# A minibinder on the helical surface of a rubrerythrin domain

A phenylalanine stood out at the centre of this site, on a helix of a bacterial rubrerythrin diiron-binding domain-containing protein. Valines lay beside it, with charged and polar residues around them. All structures and outcomes described here were predicted by computation, and none was checked by experiment.

Target sequence: MTLTQKETGLLKDLKGQEQLCIEKYRKYAAEAKSDQLRNLFNNIASVEEKHLTWVTDMMNGKDVATTSEIHADNQNCTAFSYPDEDSRQKDAFFCRDLLATEKHASSLYDVSVFEFTSPTARKTLNRIQSDEQQHGEQLYAYMKANNMYS

Starting binder, 68 residues: RHRMLTADERFRVLDEALAIWRRSRGVESFHEVIAYLRENAPQFVRAFRRVARHYYRDNGLDPRLLDQ

Folding the sequences together gives this model.
């Protein structure tokens, strides 16, 4: 696949965003008080690592093989019994920061899917954007179950 | 009303939106895409509007023509 200068610039931005997302999810997973939240952050980070591989492959001119999307509709979150309000607020900050990060990443992918000419590239970018929306929904579900939004 | 679309469904909607846009890349095609996206995938309206405005600017056209 031959990339235009605009497409190359977009992929560079997307790569940087994926690297930041992975770093944040792994950092916050190590600091999360809730076991459920730690597992969520690590699971999302693993998906983000797959996305980084796909973006990197596209930057190298590879056609990424599209995989069947799996719609995770299981957002069963239970309230965690936080030992104090300070620990709940720390986990809440992680969720809010990651949700903002997910929204920014999603907006970059939304623009990118309209800018690429290759249908294979657009399918890959669209799949990543769909996954980013699911990550946001998972964060929101945890926040709702734990009264972490106003 | 606007259920969460699968990635395949979203790709088909985006591909059709691009096909509409590519007919002329003009104001009429822009509004047809916006109407199509509002009905089928409203979450993309803002992103498409940005893309179309950038296209107009890059081609020496006034992006405000897309604002109606």
């Amino acid at each position: 696949m031959t990339l235009t200068q605009k497409e190359t610039g977009l992929l560079k931005d997307l790569k940087g965003q994926e690297q930041l997302c992975i770093e944040k999810y792994r950092k916050y997973a190590a600091e999360a008080k809730s076991d459920q939240l730690r597992n969520l952050f690590n699971n999302i980070a693993s998906v983000e690592e797959k996305h980084l591989t796909w973006v990197t492959d596209m930057m190298n001119g590879k056609d990424v093989a599209t995989t069947s999307e799996i719609h995770a509709d299981n957002q069963n979150c239970t309230a965690f019994s936080y030992p104090d309000e300070d620990s709940r607020q720390k986990d809440a900050f992680f969720c809010r920061d990651l949700l903002a990060t997910e929204k920014h990443a999603s907006s970059l992918y939304d623009v990118s899917v309209f800018e690429f000419t290759s249908p294979t590239a657009r399918k890959t970018l669209n799949r990543i954007q769909s996954d980013e929306q699911q990550h946001g929904e998972q964060l929101y579900a945890y926040m709702k179950a734990n009264n972490m939004y106003s | 009303r606007h259920r969460m679309l699968t990635a395949d469904e979203r790709f088909r909607v985006l591909d059709e939106a691009l096909a509409i846009w590519r007919r002329s890349r003009g104001v009429e095609s822009f509004h047809e895409v916006i109407a199509y996206l509002r009905e089928n995938a409203p979450q993309f309206v803002r992103a498409f509007r940005r893309v179309a405005r950038h296209y107009y600017r890059d081609n020496g056209l006034d992006p405000r023509l897309l604002d109606q």

That phenylalanine, Phe114, initially met Leu14 and Leu18 of binder helix 1, along with Phe44, Ala47, Phe48 and Val51 of binder helix 3. Each candidate was a single substitution in the running best and was compared with it.

## Helix 3 along the phenylalanine patch

V51N ranked lower than the starting design. The binder's Val51 had rested against target Val111, Phe114 and Glu115, whereas the asparagine variant could not be placed reliably on the target. A polar amide was probably ill suited to this largely nonpolar spot, and valine stayed.

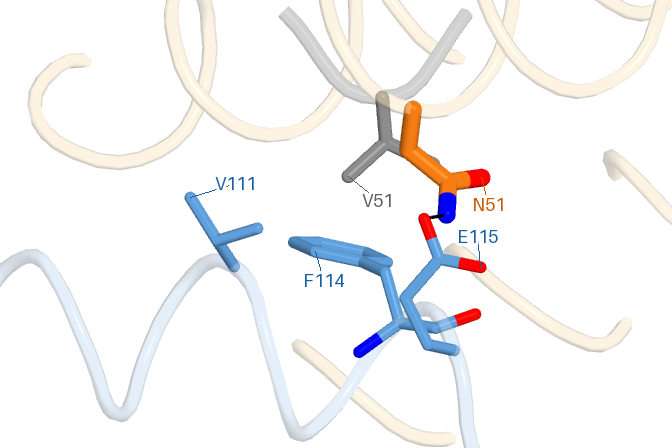
V51N beside target Val111, Phe114 and Glu115, with the old side chain in gray, the new one in orange and target residues in blue. These views use one predicted model apiece and draw its polar contacts as dashes; the discussion ignores those that don't recur across predictions.

F44L was a better predicted binder and became the running best. Leucine touched target Asp110 and Phe114 just as phenylalanine had, and the binder's Phe11 gained contact with target Asn126. The smaller side chain may have let the helices settle more comfortably.

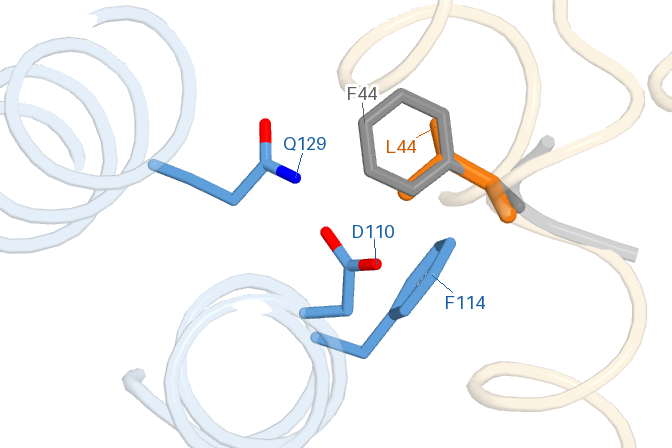
F44L with target Asp110, Phe114 and Gln129.

Q43H scored below the running best and was dropped. The binder's Gln43 had grazed target Asp110 and Gln133, while histidine brushed only Gln133. Binder Met4 also lost contact with target Gln134, though such peripheral changes offered little explanation.

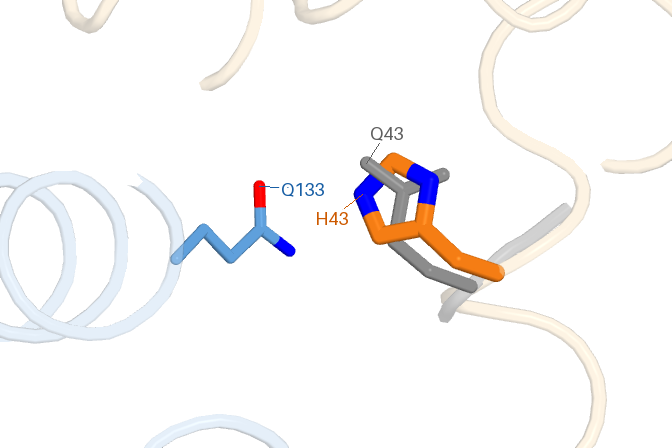
Q43H next to target Gln133.

## The arginine and valine flanks

L18E was expected to reduce affinity. The binder's Leu18 had lain against target Phe114 and Arg122, and glutamate hardly reached either. Binder Arg22 no longer sat near the like charge of Arg122, but any relief apparently failed to offset the lost packing. Leucine was retained.

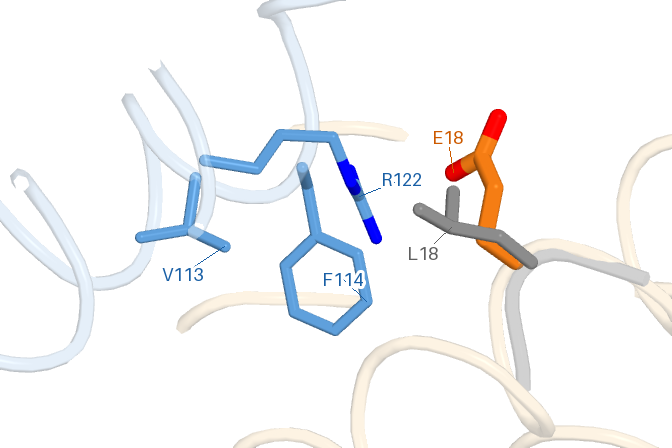
L18E with target Val113, Phe114 and Arg122.

R50I ranked higher and was carried forward with F44L. Where the binder's arginine had only skimmed target Val111, isoleucine sat firmly against it. A branched hydrocarbon suits a valine neighbour, and it probably extended the hydrophobic interface.

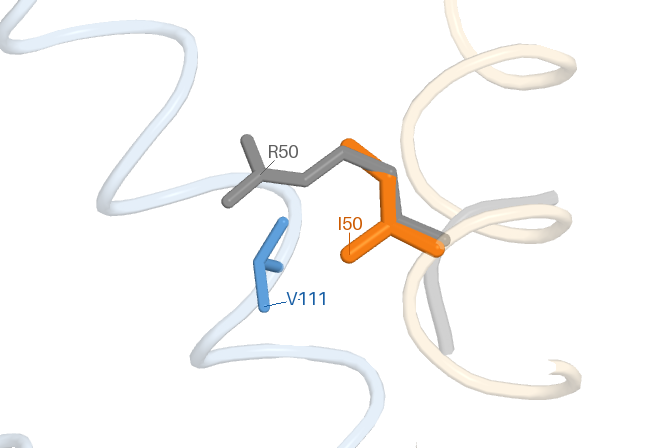
R50I opposite target Val111.

L18Q was a far poorer predicted binder. Glutamine traded leucine's packing against target Phe114 and Arg122 for a hydrogen bond to the Phe114 backbone, and binder Arg22 again moved clear of Arg122. In helix 3, Leu44 parted from target Phe114 and Ala47 from target Val111. The new bond seemed poor compensation for this wider loosening, and the substitution was discarded.

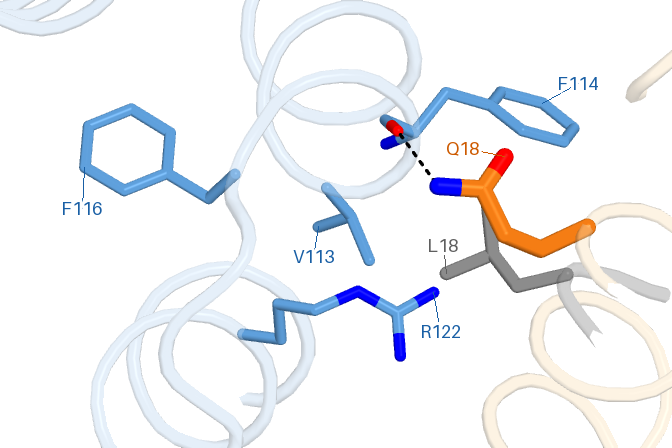
L18Q among target Val113, Phe114, Phe116 and Arg122.

## The start and middle of helix 1

A7S ranked about level with the running best, which kept alanine. Serine preserved the backbone hydrogen bond to target Asn126 and added a side-chain bond to the same residue. An exposed hydroxyl can bond equally well to water, which may explain the lack of benefit.

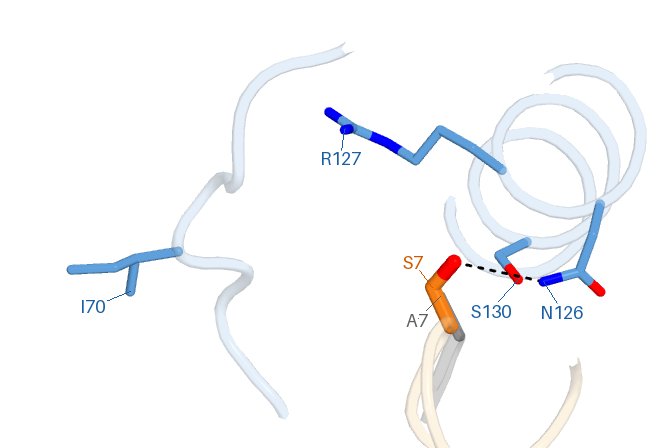
A7S near target Ile70, Asn126, Arg127 and Ser130.

L18Y scored below the running best and was not kept. Tyrosine held on to target Arg122 but lost leucine's contact with target Phe114, and binder Ala47 lost that ring too. Although binder Arg22 drew away from Arg122, the larger side chain appeared to fit the central patch less well.

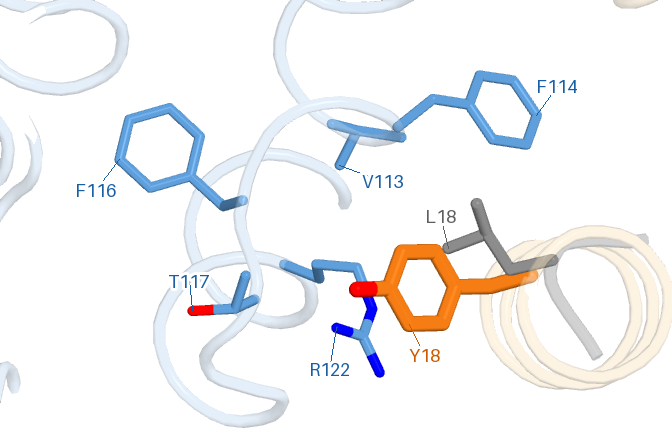
L18Y with target Val113, Phe114, Phe116, Thr117 and Arg122.

L18F also ranked lower, so leucine remained. Phenylalanine met the same target residues, Phe114 and Arg122, and the contacts therefore did not explain the result. Shape may have mattered here as well as hydrophobicity.

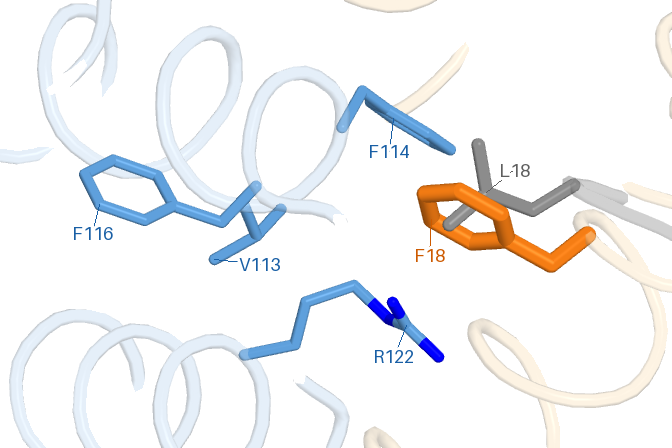
L18F beside target Val113, Phe114, Phe116 and Arg122.

## The middle of helix 3

A47I gave a poorer predicted binder and was set aside. Isoleucine kept alanine's contacts with target Asp110, Val111 and Phe114 and also reached Ser107. Its binder neighbours lost ground, however: Leu44 separated from target Phe114, Ile50 from Val111, and Val51 from Glu115. The extra bulk plausibly propped the helix away from the surface.

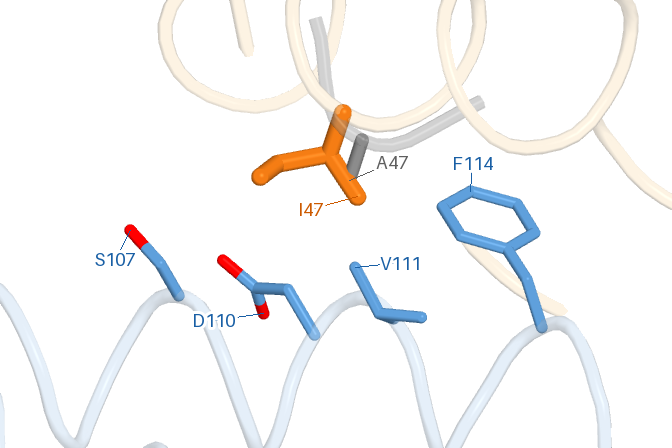
A47I facing target Ser107, Asp110, Val111 and Phe114.

## Helix 1 opposite target Arg122 and Asn126

F11T was expected to enhance affinity and joined F44L+R50I in the running best. The binder's phenylalanine had leaned on target Arg122, Lys123 and Asn126, whereas threonine formed a hydrogen bond to Asn126. Binder Ala7 switched its backbone bond from Asn126 to target Glu69 and met target Arg127. Binder Leu14 gained contact with Arg122, while binder Ala47 lost target Phe114. A small polar residue probably suited this polar stretch better than a bulky ring.

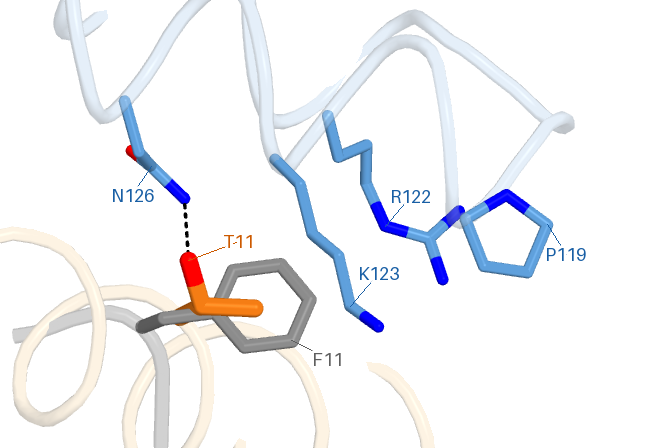
F11T with target Pro119, Arg122, Lys123 and Asn126.

L18Y, now in the binder carrying Thr11, scored far below the running best and was again dropped. Tyrosine lay against target Thr117 and Arg122, giving up leucine's contact with target Phe114. Once more, separating binder Arg22 from Arg122 did not appear to repay that loss.

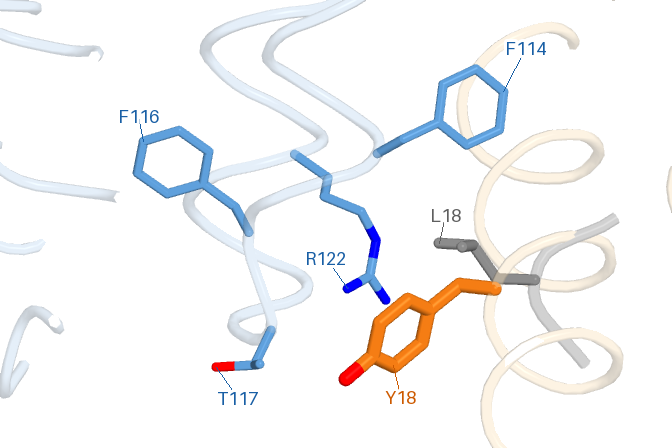
L18Y near target Phe114, Phe116, Thr117 and Arg122.

With D15E, the candidate ranked higher and became the running best. Both aspartate and glutamate formed a salt bridge with target Arg122, so the contacts alone did not distinguish them. The longer side chain may have reached the arginine with less strain.

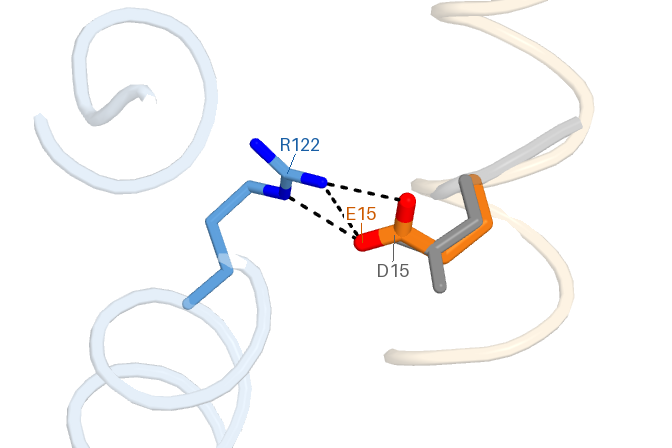
D15E opposite target Arg122.

L14Q was expected to reduce affinity, and leucine stayed. Glutamine still touched target Val113 and Phe114, but exchanged contact with target Arg122 for a hydrogen bond to Asn126. Binder Ala47 also regained Phe114. Burying an amide beside nonpolar side chains likely cost more than these gains returned.

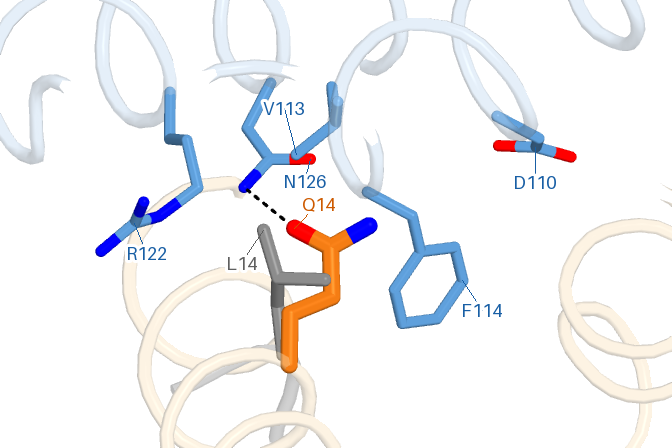
L14Q among target Asp110, Val113, Phe114, Arg122 and Asn126.

## Helix 3 from centre to rim

F48L was a poorer predicted binder and was not carried forward. Either side chain contacted target Phe114, and binder Ala47 recovered its own contact with that ring, so no lost partner explained the decline. Phenylalanine may have offered a broader face or better support for the binder's core.

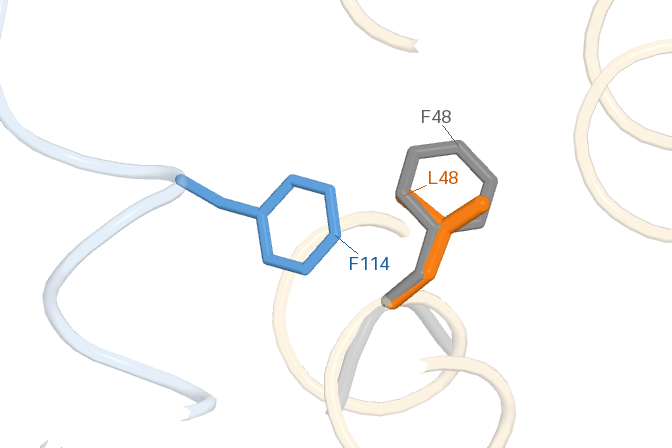
F48L next to target Phe114.

Q43R scored about the same as the running best, which kept glutamine. By this stage the binder's Gln43 formed a hydrogen bond to target Gln133. Arginine instead lay along Gln133, hydrogen-bonded to target Ser106 and made a salt bridge with target Asp110. The cost of desolvating and ordering a long charged side chain may have cancelled those gains.

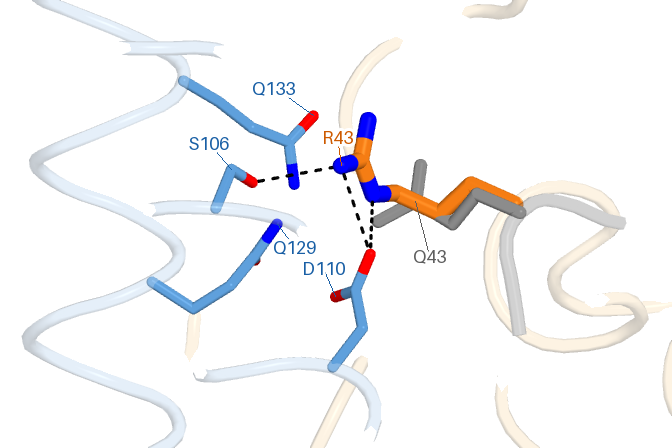
Q43R with target Ser106, Asp110, Gln129 and Gln133.

## The whole interface

The best design overall carried F11T+D15E+F44L+R50I. It ranked far higher than the start, and its interface was predicted with confidence.

Final sequence: RHRMLTADERTRVLEEALAIWRRSRGVESFHEVIAYLRENAPQLVRAFRIVARHYYRDNGLDPRLLDQ

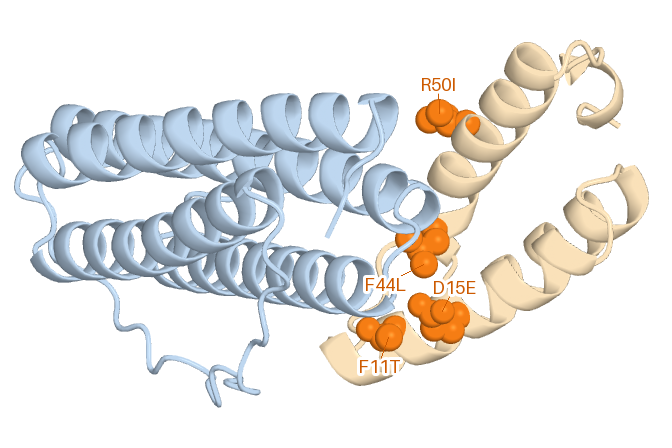
The final complex, with the target in pale blue, the binder in pale orange and the side chains changed by F11T+D15E+F44L+R50I as orange spheres.

The predictions favored a closely fitted hydrophobic surface around target Val111, Val113 and Phe114. On the binder, that meant leucine at positions 14, 18 and 44, an aromatic ring at 48, a small alanine at 47, and branched nonpolar side chains at 50 and 51. Size preferences were local, since replacing phenylalanine with leucine helped at 44 and hurt at 48.

Beside this core, they favored a small hydrogen-bonding residue at binder position 11, facing target Asn126, and glutamate at 15, paired with target Arg122. In the final model, binder Arg10 also engaged target Asp110, Asn126 and Gln129, and binder Asp58 paired with target Lys6, although neither position was varied.

The predictions argued against polar side chains at binder positions 14, 18 and 51, aromatic rings at 18, added bulk at 47 and histidine at 43. Extra polar bonds from positions 7 and 43 brought no clear advantage, and hydrogen bonds from 14 or 18 did not make up for the loss of a well-fitting leucine.